# A nanobody on the helical face of a DUF2591 protein

The surface we are looking at belongs to a DUF2591 domain-containing protein from Gammaproteobacteria, possibly one domain of a longer chain. It is built from helices and connecting loops, with hydrophobic side chains in the middle and several acidic ones around them.

Here is the target: MNVATLEGKELDYWMYKHACEVLENNGTKEEFESGYADGRFHFCEDKALLPDLLETYTINLQRLAGEWLASTSGHSYYADSPLVAANRLVIALRFGSNVEE

And here is the starting binder, a 114-residue nanobody: QVQLVESGGGLVQAEGSLRLSCLVSGDTFGAYLAGWYRQAPGKQREFVARILWGTIIFYADSVRGRFTISKDNSKKTLYLQMGSLQPEDTAVYYCRLLRPGDYWGQGTQVTVSS

The predicted pose of the binder on its target:
Amino acid sequence: MNVATLEGKELDYWMYKHACEVLENNGTKEEFESGYADGRFHFCEDKALLPDLLETYTINLQRLAGEWLASTSGHSYYADSPLVAANRLVIALRFGSNVEE
Amino acid sequence: QVQLVESGGGLVQAEGSLRLSCLVSGDTFGAYLAGWYRQAPGKQREFVARILWGTIIFYADSVRGRFTISKDNSKKTLYLQMGSLQPEDTAVYYCRLLRPGDYWGQGTQVTVSS
């Protein structure tokens, strides 16, 4: 599946997979997995994530022709919202431009 | 390089409060996880509180409801507000940033007297 087309629950799922990799190293993964299964996390809709994603991954945002471009280190992704664009970029930085389940 | 400096530790009576600060200096404050850990004498270092992507917060069961983690990006500072302190909270407290690279502070002593 092309990362440039991920949205909604599919986009949230790949953000969840990335978070699980980070948490596996420090012991809170089970609490996080339970919260995700209960529908408590909506990464592509939770605007509160955006400042920390931009800082953590060194993301630049630009408004361009009615869309948002998220970019870092020669990688870029477009979306109708800055949060979706940033989420797509984060997933691509970790998993590449195509993801498979 | 990233350097973490804890402050705010000290001696406090039981049921007291302290606020720990972790000042982050260097290129960036951004991290996958930011958090607090502690090590009591003769024990392994343990997780206290942490934040995933600045918004998803985890607490150890022993401190839930008594401690509050927060961060201030403009000041590049991670905080731990500790309330209802008990002698069992006596430990060296460390802040941590997990990003590309795993960074720890030198620690600050918290001593809670009965």

Numbering runs sequentially along each chain, without an antibody scheme. Every structure and binding outcome here was predicted by computer, and none was measured.

At the start, the binder's CDR2 covered a hydrophobic stretch including target M15, F32, F43 and L49, while CDR1 lay near target V22 and T56. Framework residues R64 and K71 formed salt bridges with target E31 and D52. Each mutant was built on the best design so far, which I'll call the template, and compared with it.

## CDR1 and CDR2 on the hydrophobic face

The first mutant combined W53T and F58N, and the predicted effect on binding was strongly detrimental. In CDR2, W53 had touched target M15, H18, A19, F43, L49 and L53 and hydrogen-bonded to Y57, while F58 had covered target L23, T28, E31 and F32. The mutant could not be placed reliably. Presumably two small polar residues could not replace so much aromatic surface.

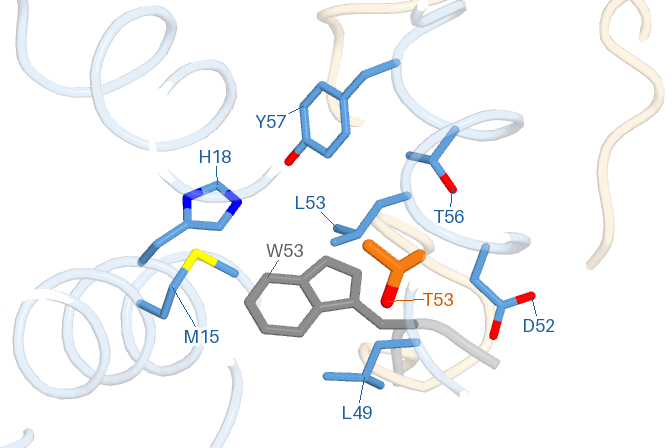
W53T beside target M15, H18, L49 and Y57, with the old side chain gray, the new one orange and target residues blue. Dashes in these pictures mark polar contacts in a single prediction; some don't hold up in repeat predictions, and the text doesn't count them.

Following L33T and R99P, the complex was predicted to be far less stable. L33, in CDR1, had rested against target V22 and L23, whereas R99, in CDR3, had no consistent partner. No dependable pose emerged. Losing leucine's greasy contact is a plausible cause, though proline could also have altered CDR3.

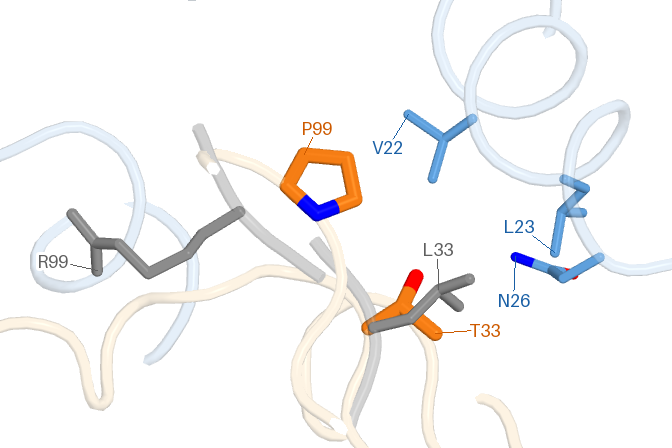
L33T and R99P laid onto the template's pose, near target V22, L23 and N26.

Versus the template, the mutant with L33G and G54E was predicted to bind worse. Glycine at 33 only grazed target L23. In CDR2, G54 had brushed target D52, but the glutamate found no steady partner, perhaps because the two acids repel. The binder shifted: its Y32 left target V22 and Y57, and its R50 moved from target N26 to L23 and E24.

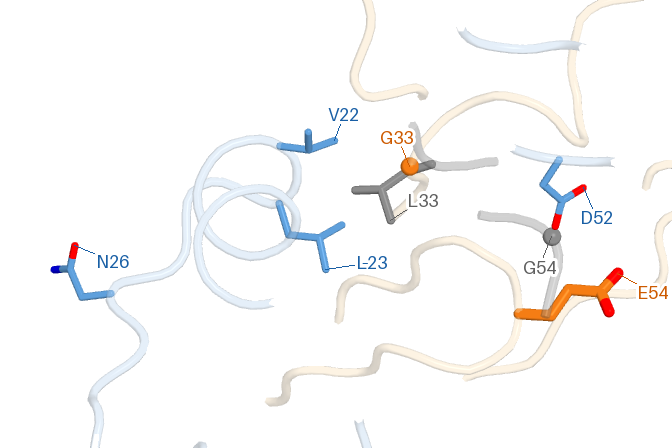
L33G and G54E with target V22, L23, N26 and D52.

Pairing L33R with T55K had a strongly detrimental effect on modelled binding. Like L33, the CDR2 residue T55 had faced nonpolar neighbors, in its case target A48 and L49. The mutant's placement was uncertain, but long, charged side chains probably suit such patches poorly, even on an acidic target.

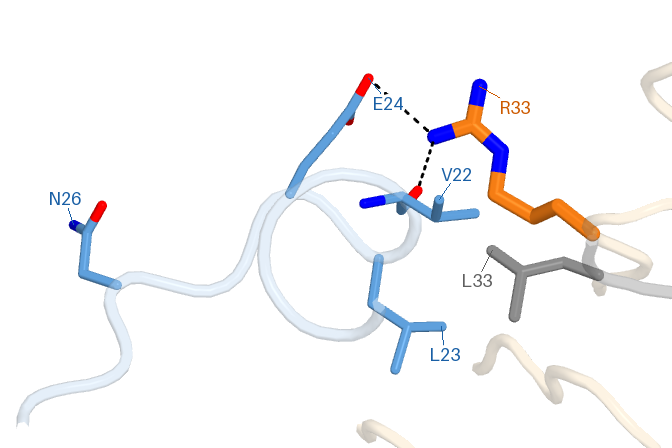
L33R with target V22, L23, E24 and N26.

## Around target V22 and the following loop

With R50L and L98R, the computed complex became far more stable. R50, in CDR2, had hydrogen-bonded to target N26, and the leucine merely skimmed T28. In CDR3, L98 had hardly reached target V22, whereas arginine lay against it and hydrogen-bonded to its backbone. The framework also engaged, with Y37 bonding to target E24 and F47 meeting N26, although binder I56 lost target F32. Removing R50 may have let the framework settle in, but the two mutations were not tested apart. This mutant became the template.

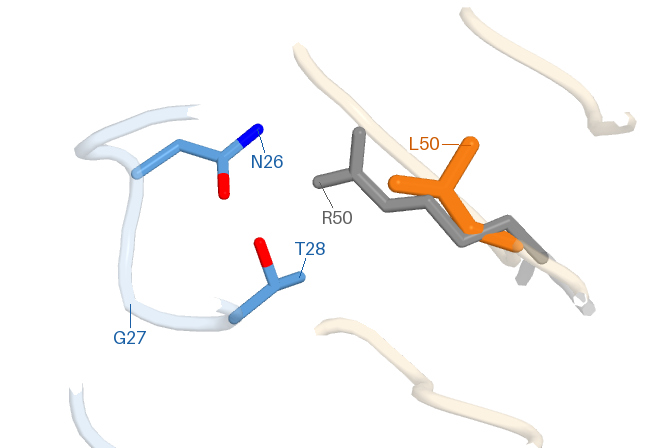
R50L with target N26, G27 and T28.

Against that new template, Y32H with W53N was predicted to bind far worse. Y32, in CDR1, had touched target V22, T56 and Y57, and W53 had occupied the hydrophobic pocket around target M15 and L49. The model found no convincing arrangement. This was the second such result with a small polar residue at 53, which suggests that the pocket needs bulk.

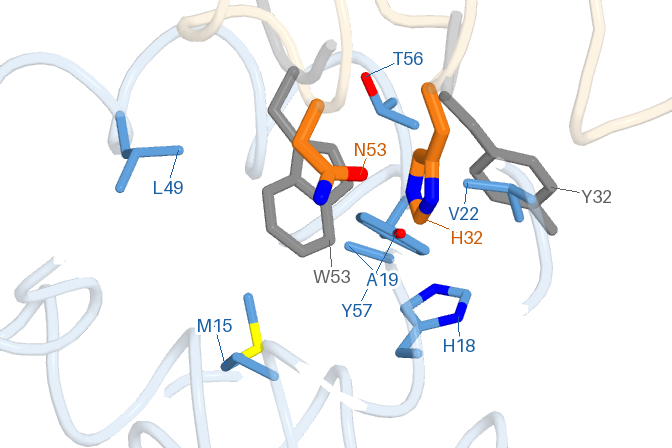
W53N and Y32H laid onto the template's pose, among target M15, H18, V22, L49 and Y57.

## CDR2 between target E31 and D52

The expected effect of G54A and F58E on binding was strongly detrimental. Alanine drew closer to target D52 than glycine had and added a backbone hydrogen bond. Position 58, however, exchanged a ring covering target L23, T28 and F32 for a negative charge beside E31. Despite some new packing by binder L50 and I56, W53 lost its hydrogen bond to target Y57. Repulsion and lost aromatic contact seem the likeliest causes.

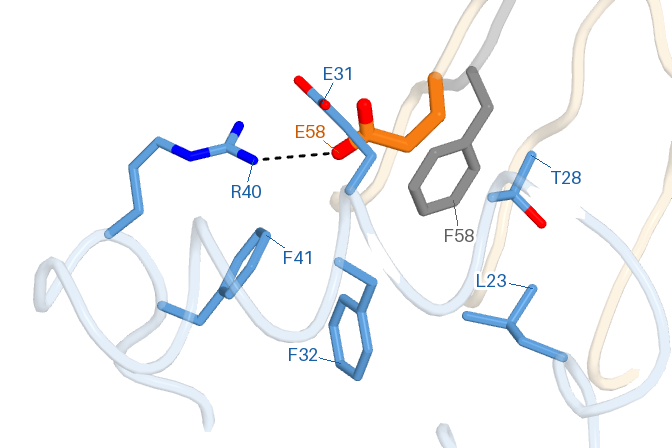
F58E with target L23, T28, E31 and F32.

After I56L and F58S, the predicted complex was much less stable. Leucine widened the reach of CDR2 position 56 from target F41 alone to F32 and F43 as well. Serine hydrogen-bonded to target E31 but gave up the ring's packing, and binder Y37 and W53 lost their bonds to target E24 and Y57. A polar contact at 58 apparently made a poor substitute for a broad nonpolar one.

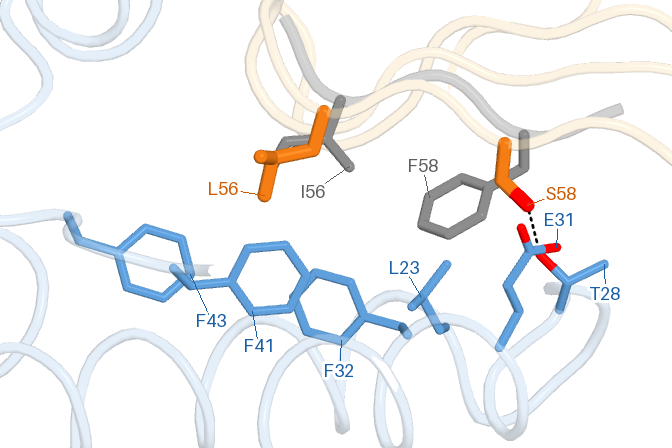
F58S and I56L with target T28, E31, F32, F41 and F43.

Compared with the template, L50I plus G54S was computed to bind far worse. Isoleucine sat more firmly on target T28 than leucine had, and serine turned a glancing contact with target D52 into packing and a hydrogen bond. These contacts do not explain the result. Glycine may permit a backbone shape that CDR2 needs, or the branched isoleucine may fit awkwardly.

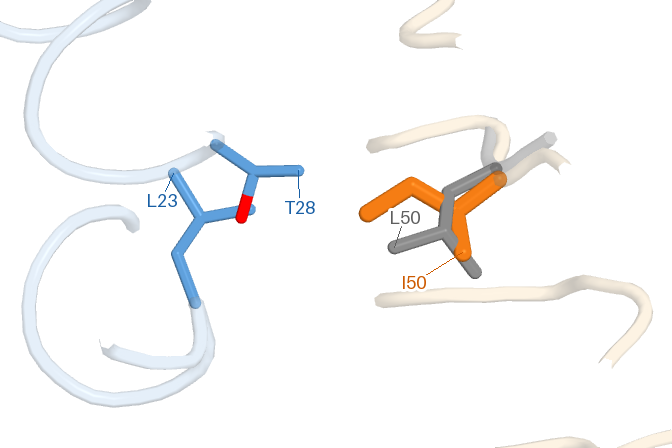
L50I with target L23 and T28.

The effect of F58A and R96K on predicted binding was severely detrimental. In CDR3, lysine preserved the salt bridge that R96 had made with target E24. Alanine at 58 kept only target T28, losing L23, E31 and F32, and small gains at binder positions 50, 54 and 56 did not compensate. The missing ring is the more likely culprit.

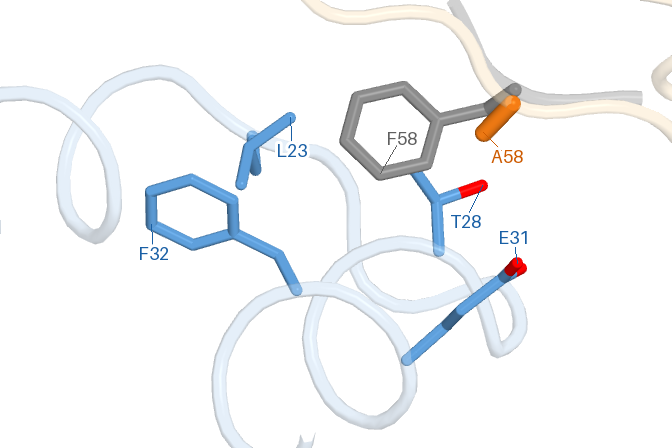
F58A with target L23, T28, E31 and F32.

## CDR1 and CDR3 beside target V22 and E24

Following Y32M and R98G, the modelled complex was more stable. Where tyrosine had touched target V22, T56 and Y57, methionine lay against H18 and V22. Glycine gave up R98's contacts with target V22, and the neighboring R99 took up a place against that valine. A flexible methionine may fit this helix better, or glycine may have freed CDR3. Both mutations were carried into the template.

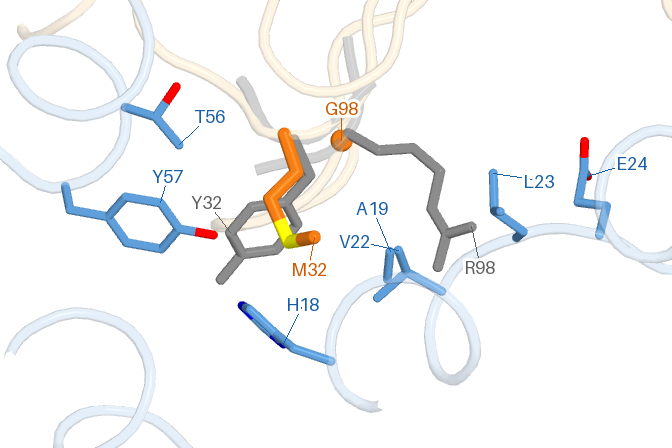
Y32M and R98G with target H18, V22, T56 and Y57.

Versus this template, R96L with R99K was predicted to bind about equally well. Lysine touched target V22 as arginine had, while leucine abandoned the salt bridge to target E24. Binder Y37 also lost packing against E24, and N73 lost a hydrogen bond to target D52. The salt bridge thus appeared dispensable here, perhaps because water competes for exposed charges. The template stayed unchanged.

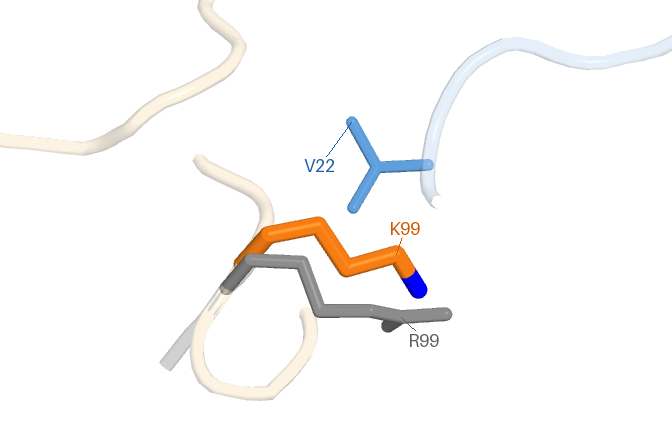
R99K beside target V22.

## The hydrophobic center and its edges

Together, G30D and L52W had a strongly detrimental effect on computed binding. G30, in CDR1, had lightly touched target E55 and T56, and L52, in CDR2, had nestled against target A19 and F32. No trustworthy pose was obtained. Tryptophan may have overfilled the leucine's space, and aspartate may have been repelled by target E55.

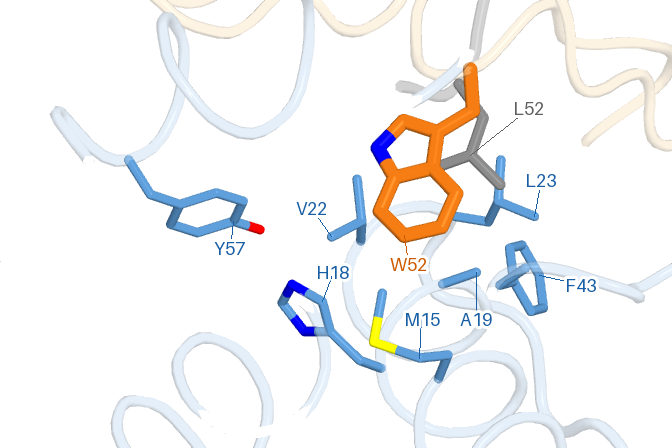
L52W among target M15, A19, L23 and F43.

With T55I and R99N, the complex was expected to be about equally stable. Isoleucine met target A48 and L49, just as the similarly branched threonine had. Asparagine loosened position 99's contact with target V22 and only brushed T56. Both sites seemed to tolerate these changes, and the template was retained.

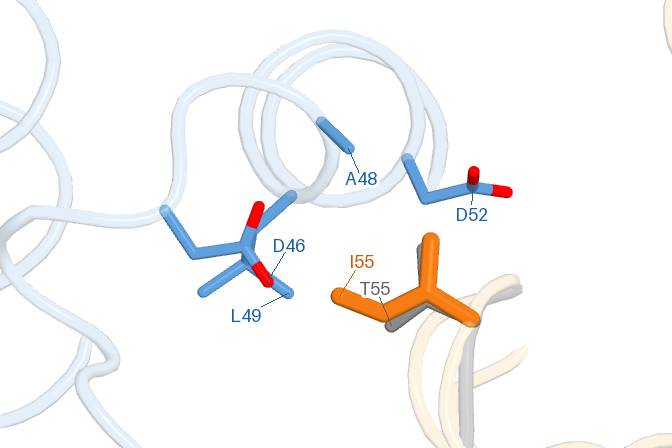
T55I with target D46, A48, L49 and D52.

Relative to the template, L50Y with R99P was predicted to bind better. Leucine had only skimmed target L23 and T28. Tyrosine packed against both and against E24, and hydrogen-bonded to T28 and the E24 backbone. Proline maintained the contact with target V22. The new contacts point to tyrosine, whose ring and hydroxyl suit this partly polar spot, though proline may have helped by stiffening CDR3. This mutant became the template, and its proline makes L33T the likelier problem in the earlier L33T and R99P pair.

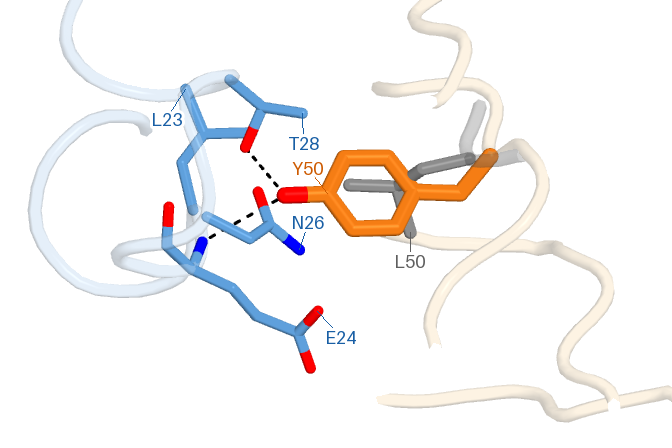
L50Y with target L23, E24, N26 and T28.

The predicted effect of L33F and R96N on binding was strongly detrimental. Phenylalanine added target L23 to leucine's contact with V22, while asparagine dropped the salt bridge to target E24. CDR1 rearranged: F29, G30 and M32 gained contacts, but A31 lost its backbone bond to target T56. Binder Y50 and Y37 also lost packing against target L23 and E24, respectively. Since the salt bridge had seemed expendable, I would suspect crowding by the larger ring.

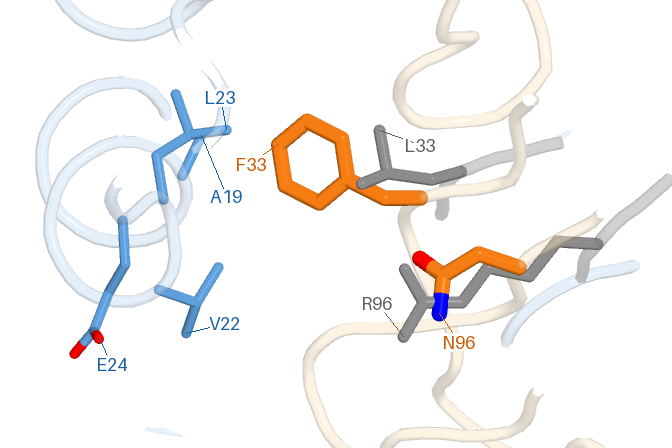
L33F and R96N with target A19, V22, L23 and E24.

## What this surface asks of a binder

The best design overall carried Y32M, R50Y, L98G and R99P relative to the start, and was predicted to bind far better, with a confidently modelled interface.

Its sequence was: QVQLVESGGGLVQAEGSLRLSCLVSGDTFGAMLAGWYRQAPGKQREFVAYILWGTIIFYADSVRGRFTISKDNSKKTLYLQMGSLQPEDTAVYYCRLGPPGDYWGQGTQVTVSS

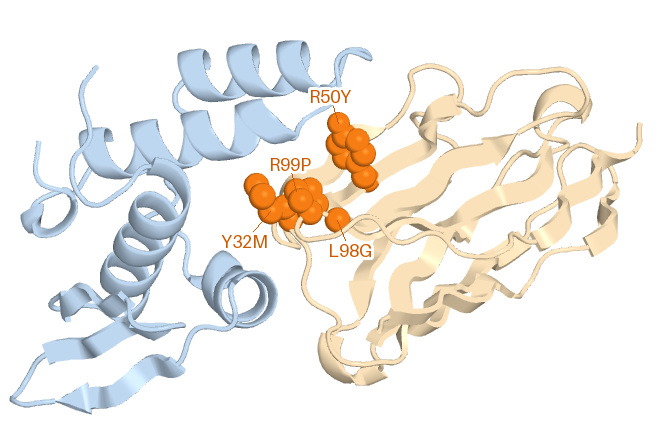
The final complex, with the target pale blue, the binder pale orange and side chains that differ from the start as orange spheres.

Mutations always came in pairs, so preferences at single positions are inferences. The predictions favor a hydrophobic CDR2, with tryptophan at 53 in the pocket formed by target M15, A19, F43, L49 and L53, and phenylalanine at 58 over target L23, T28 and F32. They favor leucine-sized residues at binder positions 33 and 52, glycine at 54, and a tyrosine at 50 that can both pack and hydrogen-bond around target E24 and T28.

Near target V22, they favor methionine at binder position 32, together with glycine at 98 and proline at 99. Positions 55, 96 and 99 allowed some variation. Binder R64, K71 and R96 met the acidic rim at target E31, D52 and E24, though the last bridge appeared optional and the first two were never probed.

The predictions argue against shrinking the CDR2 aromatics, crowding the leucine sites, placing charges on nonpolar patches, or putting acids beside the target's own. Above all, they favor keeping the hydrophobic core covered over trading it for extra hydrogen bonds.